# Designing a nanobody against a copper-binding protein

The target is a copper-binding protein from unclassified Acidobacteriota.

Target sequence: MMILKATLSVSCRQQLRVNDAPATPTPATVTGTPLELPSPVIGKPYFGTGVITIINRKEGGIEIKHEEIKGLMPAMTMEFLVKTRSLLNEVQVGNRVDFTVVETGKGEFITELKKTVQ

Starting nanobody, numbered sequentially along the chain: EVQLVESGGGLVQAGGFLRLSCELRGSTFRNRPMAWFRQAPGKEREFVAGMGMRTVYAEFVKGRFTISRDNAKSTVYLQMSSLKPEDTAIYFCARTLSYFGPFTEENVAYWGRGTQVTVSS

Co-folded model of the target and the binder:
């Protein structure tokens, strides 16, 4: 599937310890992935909705199974860091939430988080 | 406590292969952005490869390394091939804040302890 692009072959006399190498990426640094995602705009709010699956209160993380976040990412389950840990005080695992993600230039953070159904 | 535990380093001849592993312990791993950096003796630590919403490689990699992940094992890998003596360094796993890049030291949340890779000529 993946190919190592080396000027020399990967095969050598010590071949018993050498496994096949995966394919090589290019200097443009997008490797073999079928999906192109747009770069987020710094400071722009992106709106998501989903169900909380894990809360890591100690580290300020929250895992959400979310629907597509338009302009940012497809539907998936992923962990976000919250900008302020107090945002986690009003939510529990299993809650459906609306949330805002902002790209800060140093990472993407949830800046708003609210339950949507009682 | 969050820990990043690298393994798979060692001594290898030029042209050889190594696969580095980095296990995240004590935190959620799925789809978290991860990266590899390296530091050769007497040099600044430099970015090697990163994986978030995109996969990014440093220019010097030139297709020789591949970053990948196994979410079930909370592990990120660096498959290294066509190794050169100049690849000799301590390789560090990093959990970063940046899903889309750039992957810089300033946006690393946690560093591993590093694993030594030595490539003999």
């Amino acid at each position: 599937m993946m190919i190592l692009k080396a000027t020399l072959s990967v095969s050598c006399r010590q071949q018993l310890r050498v496994n096949d190498a995966p394919a090589t990426p290019t200097p443009a640094t997008v490797t073999g992935t079928p999906l192109e995602l747009p770069s987020p705009v710094i400071g722009k709010p992106y709106f998501g909705t989903g169900v909380i699956t894990i809360i890591n209160r100690k580290e300020g993380g929250i895992e959400i199974k979310h629907e597509e976040i338009k302009g940012l990412m497809p539907a998936m389950t992923m962990e976000f860091l919250v900008k302020t840990r107090s945002l986690l005080n009003e939510v529990q695992v299993g809650n459906r939430v609306d949330f805002t993600v902002v790209e800060t230039g140093k990472g993407e953070f949830i800046t708003e988080l609210k339950k949507t159904v009682q | 406590e969050v820990q990043l535990v690298e393994s798979g380093g060692g001594l290898v001849q030029a042209g050889g292969f190594l696969r580095l592993s980095c296990e995240l312990r004590g935190s959620t791993f799925r789809n978290r952005p991860m990266a590899w950096f390296r530091q050769a003796p007497g040099k600044e630590r430099e970015f090697v490869a990163g994986m978030g919403m995109r996969t990014v490689y440093a220019e010097f990699v030139k297709g020789r390394f591949t970053i990948s992940r196994d979410n079930a094992k909370s592990t990120v890998y660096l498959q290294m091939s066509s190794l050169k003596p100049e690849d000799t360094a301590i390789y560090f796993c990093a959990r970063t804040l940046s899903y889309f890049g750039p992957f810089t030291e300033e946006n690393v949340a946690y560093w591993g302890r590093g694993t030594q890779v030595t490539v003999s000529s």

All structures and outcomes here are computed rather than measured, so real binding may differ.

## CDR2 and the CDR3 aromatics

Should you prioritize a variant with R54Q, E59K and E106G? There is no particular reason to, as predicted binding is about unchanged. In CDR2, R54 hydrogen-bonds to target S39 and the L37 backbone, whereas Q54 rests against target L35 in a shifted pose. Binder positions 59 and 106 make little or no contact either way. The starting design remains the reference, the best so far, on which the next variant is built.

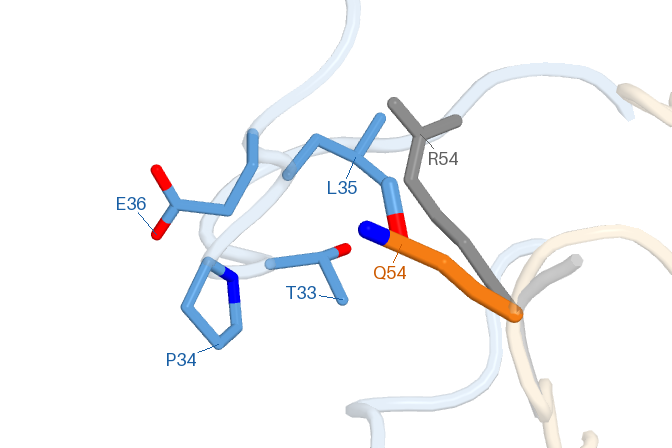
R54Q near target P34 and L35, with the old binder overlaid on the new pose (old side chain gray, new orange, target blue). Here and below, any dashes link polar atoms that lie close in one sampled model; some don't hold up in repeat predictions, and the text doesn't count them.

Is predicted binding increased, decreased or unchanged by F100N? Decreased. In CDR3, F100 nestles against target L37, P40, L72 and E108. A small polar asparagine probably suits this largely hydrophobic patch poorly, although the variant cannot be placed reliably.

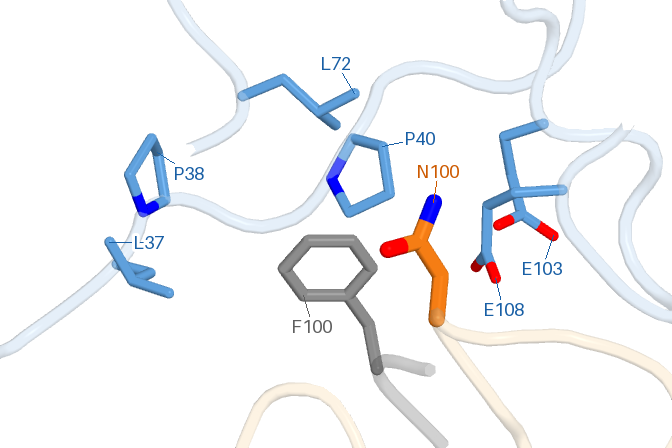
F100N, laid onto the earlier pose, near target L37, P40 and L72.

Consider T28N, Y57H and Y99N together: do they raise, lower or preserve modelled binding? They roughly preserve it, and the reference stays. In CDR1, N28 gains contact with target I54 and a hydrogen bond to E63, while CDR2 position 57 lets go of target T31. N99 still touches target M78 but trades a hydrogen bond to the E79 backbone for one to E108. Gains and losses may cancel.

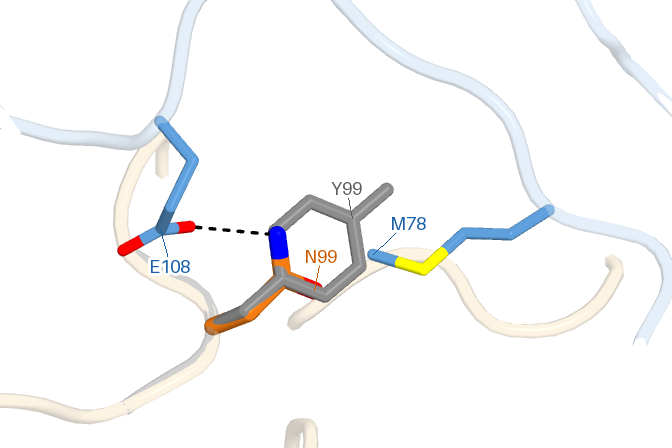
Y99N beside target M78 and E108, with the old binder overlaid on the new pose.

## CDR1 and the start of CDR3

Does N31R improve predicted binding? Yes, greatly. In CDR1, N31 touches target M76 and hydrogen-bonds to the T77 backbone. R31 instead forms a salt bridge with target E63 and lies against E79, bonding to it through its own backbone. A long, positive side chain plausibly suits these acidic neighbors. As the pose shifts, binder F29 gains target G61 and I62, though binder R30, R32 and R95 give up earlier salt bridges. This variant becomes the reference.

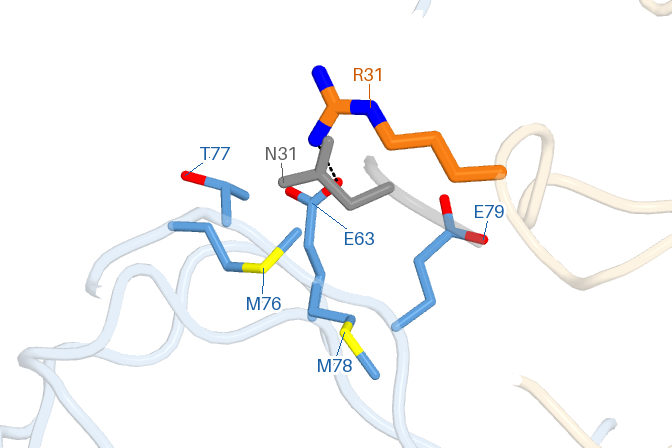
N31R among target E63, M76, T77 and E79.

Judge the L97Y variant: does expected binding drop? Yes, steeply. In the reference, CDR3 residue L97 sits against target F109. Here the tyrosine instead meets target E79 and L81 and hydrogen-bonds to E59, while binder M53 loses target M78. The lost hydrophobic contacts may outweigh the new ones in this pose.

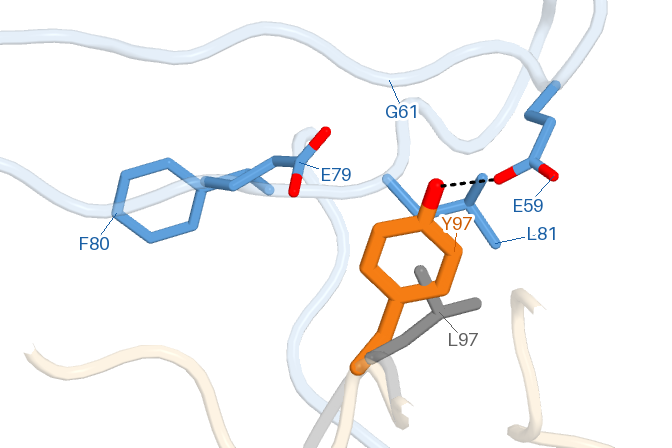
L97Y near target E59, E79 and L81, with the old binder overlaid on the new pose.

Does a variant with F29Y, R95S and L97N deserve priority? No, predicted binding falls sharply. Binder F29 normally lies among target I54, N56, E59, G61, I62 and E79, while R95 forms a salt bridge with target E59 and L97 touches target F109. No dependable pose emerges, and the blame cannot be assigned to one change.

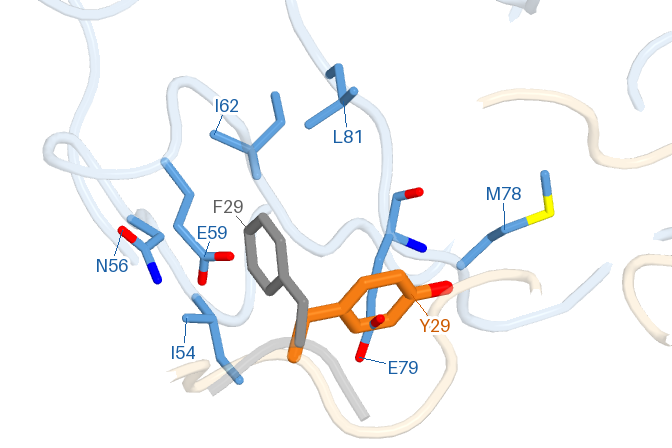
F29Y, laid onto the earlier pose, near target I54, N56 and I62.

## Across CDR3 and CDR1

How would you classify the effect of N107S on computed binding? Strongly decreased. Both side chains at this CDR3 position touch target K106, so the local contact does not explain the result. In the shifted pose, binder F29 loses target I62 and R31 stops packing against target E79, although binder R32 gains a salt bridge there.

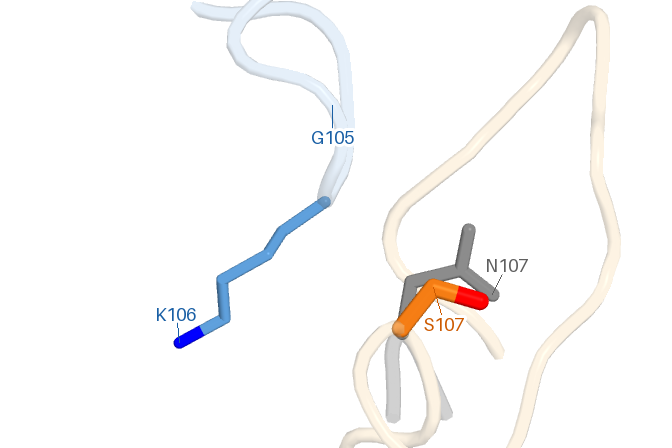
N107S beside target G105 and K106.

Consider F100H: does it raise, lower or preserve predicted binding? It lowers it considerably. Histidine keeps target P40 and L72 and hydrogen-bonds to E108 and the L72 backbone, but loses L37 and M73. Together with F100N, this suggests that polar groups cannot replace hydrophobic coverage here.

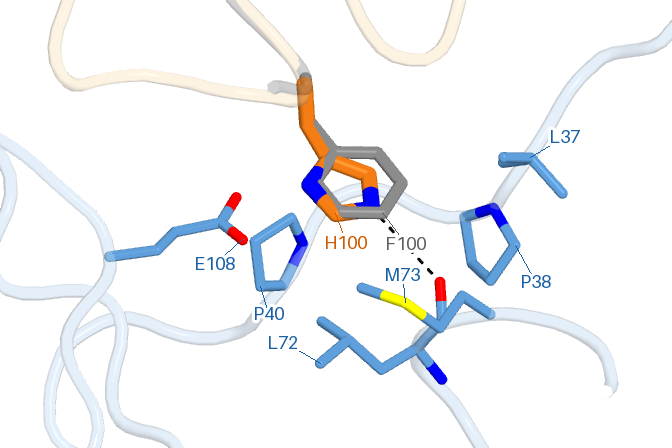
F100H near target P40, L72 and E108, with the old binder overlaid on the new pose.

Does S27H improve modelled binding? No, it makes it much worse. In CDR1, S27 hydrogen-bonds to target E59. Histidine touches and bonds to both target N56 and E59, but the binder adopts a different pose. The ring may not fit the original arrangement, so extra local contacts can mislead.

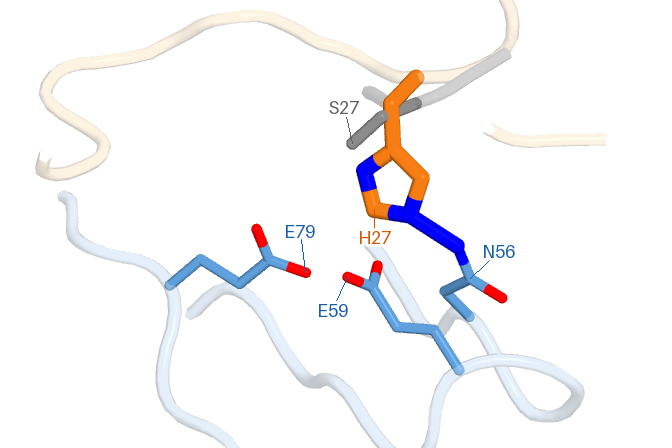
S27H near target N56 and E59, with the old binder overlaid on the new pose.

Judge L97F, S98K and F100W together: does predicted binding drop? Yes, by a wide margin. F97 adds target L81 and a backbone hydrogen bond with E108, and K98 forms a salt bridge with target E103. However, W100 loses target L37 and M73 while gaining S39, and binder R32 trades its hydrogen bonds with target E79 for salt bridges. Any of these CDR3 changes could be responsible.

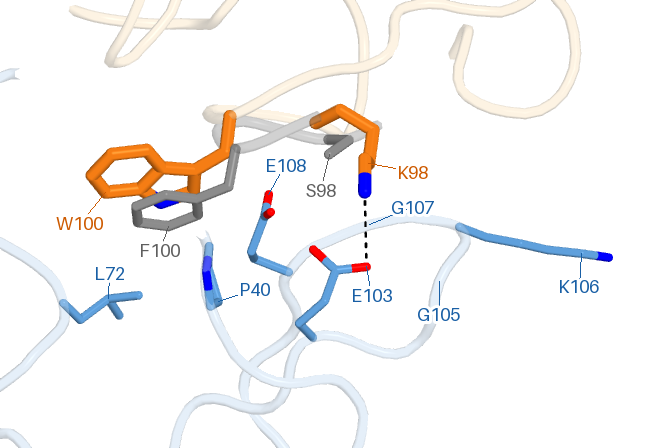
F100W and S98K with target P40, L72, E103 and K106.

## The loops around target E79

Should you prioritize R32H? No, expected binding falls. In CDR1, R32 lies against target E79 and L81, and hydrogen-bonds to E79 through both its backbone and its side chain. Histidine keeps only the bond from its backbone, probably for lack of reach, and binder L97 loses target F109.

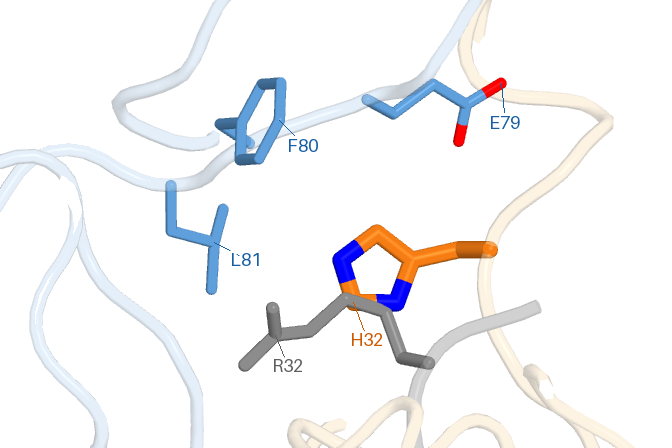
R32H beside target E79, F80 and L81.

Is predicted binding increased, decreased or unchanged by T55R, Y99F and F100L? Greatly decreased. T55 in CDR2 has no lasting contact, but the other changes remove the hydroxyl that bonds to the target E79 backbone and the ring that covers target L37, P40, L72 and M73. Without a trustworthy pose, their separate effects are unclear.

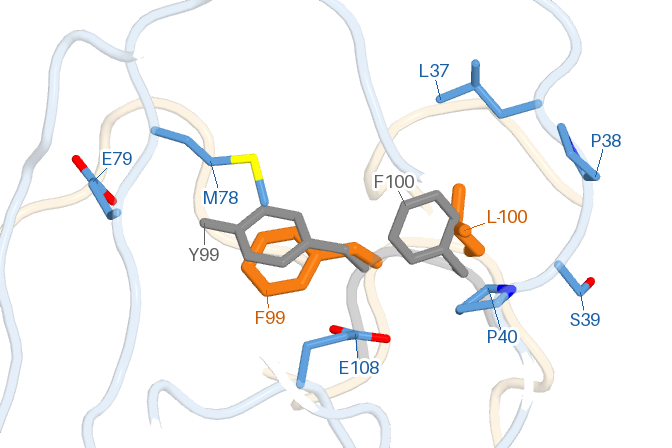
F100L and Y99F, laid onto the earlier pose, near target L37, P40, M78 and E79.

Consider Y99F alone: does it raise, lower or preserve computed binding? It lowers it sharply. Phenylalanine keeps target M78 and E108 but cannot hydrogen-bond to the E79 backbone, and binder R31 and M53 also lose packing. Y99N gives up the same bond without an overall penalty, so its replacement polar contact, its companion changes or its different reference may matter.

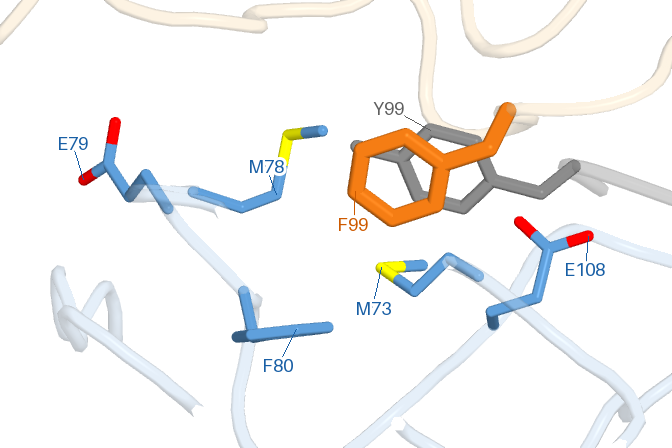
Y99F with target M78, E79 and E108.

Does F29G improve predicted binding? No, it makes it worse. Without the ring, this CDR1 position leaves target I54, G61 and I62 and only grazes N56, E59 and E79. The backbones of binder R30 and R31 also lose their bonds to target E79, suggesting that F29 helps seat the loop.

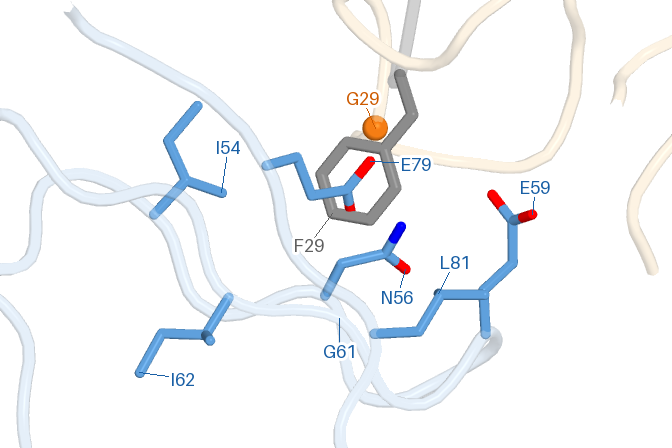
F29G near target I54, N56, G61 and I62.

Judge the variant with R31F, Y99F and A109D: does modelled binding drop? Yes, heavily. F31 cannot form the salt bridge with target E63, F99 again lacks the bond to the target E79 backbone, and CDR3 position 109 makes no stable contact either way. Since Y99F alone is so costly, the share of the other changes is unknown.

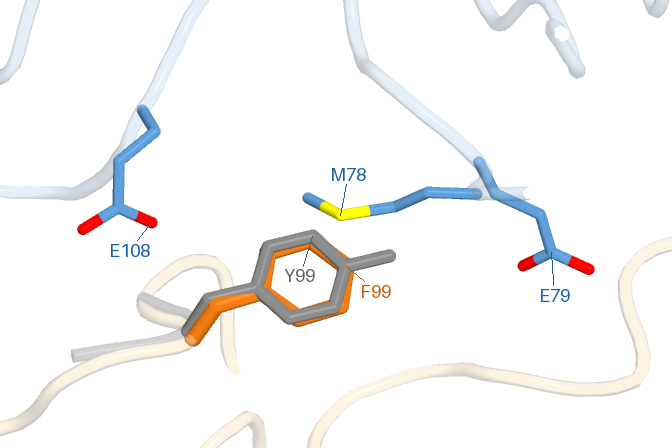
Y99F near target M78, E79 and E108, with the old binder overlaid on the new pose.

Is R32N worth prioritizing? No, predicted binding falls a long way. Asparagine merely brushes target E79 and loses L81, while binder R54 and Y99 lose their bonds to the target backbone. As with histidine, a shorter side chain seems unable to do arginine's work.

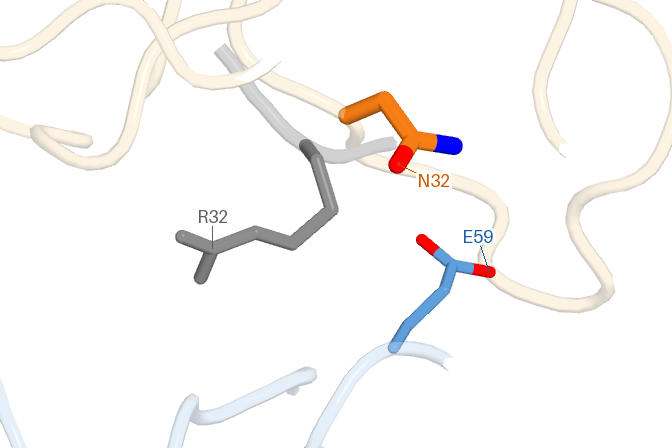
R32N with target E59, the old binder overlaid on the new pose.

## The flanks of CDR2 and CDR3

How would you classify the effect of V56E, L97Y and A109E on predicted binding? Increased, making this variant the reference. Y97 now keeps target F109 and adds L81 and K106, and the backbone of binder T28 gains a hydrogen bond to target E59. E56 has no lasting contact, and E109 only grazes target L81. Because L97Y alone does badly, one or both glutamates apparently help the tyrosine settle differently, though their contacts do not show how.

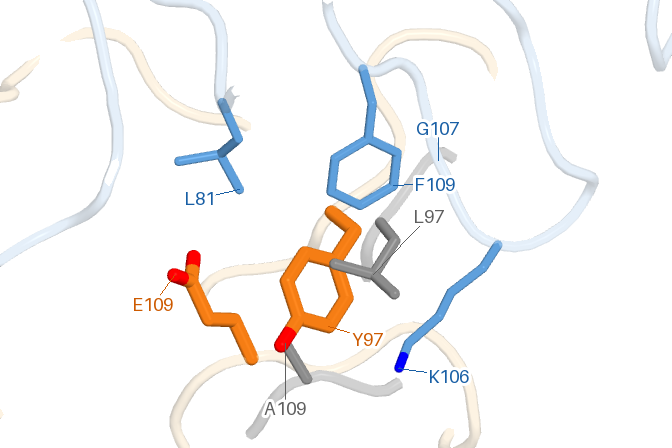
L97Y and A109E with target L81, K106 and F109.

## The whole interface

The best design overall carries N31R, V56E, L97Y and A109E. It has a confidently modelled interface and is predicted to bind far better than the start.

Final sequence: EVQLVESGGGLVQAGGFLRLSCELRGSTFRRRPMAWFRQAPGKEREFVAGMGMRTEYAEFVKGRFTISRDNAKSTVYLQMSSLKPEDTAIYFCARTYSYFGPFTEENVEYWGRGTQVTVSS

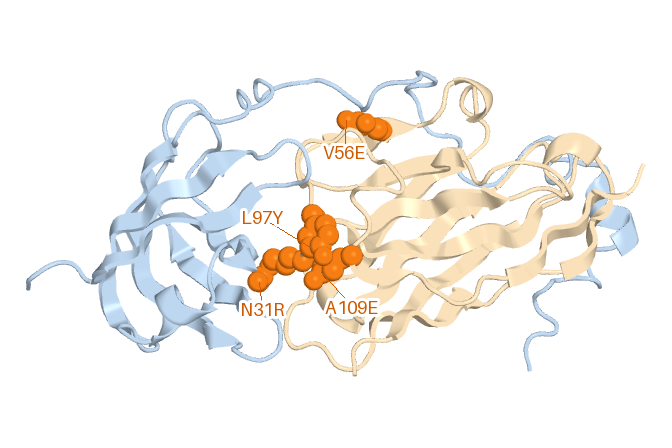
The final complex, with the target pale blue, the binder pale orange and the changed side chains as orange spheres.

In CDR1, the predictions favor long, positive arginines at 31 and 32 facing the acidic surface of target E63 and E79, phenylalanine at 29 against target G61 and I62, and a small serine at 27. In CDR3, they favor phenylalanine at 100 on the target's hydrophobic L37, P40, L72 and M73, tyrosine at 99 reaching the target E79 backbone, and asparagine at 107. Tyrosine at 97 is favored only in the variant that also carries V56E and A109E.

The predictions argue against polar replacements for binder F100, shorter side chains at 32, glycine at 29, histidine at 27, phenylalanine at 99 and serine at 107. They also favor judging each change in context, since a new local contact can come with a shifted pose and losses elsewhere.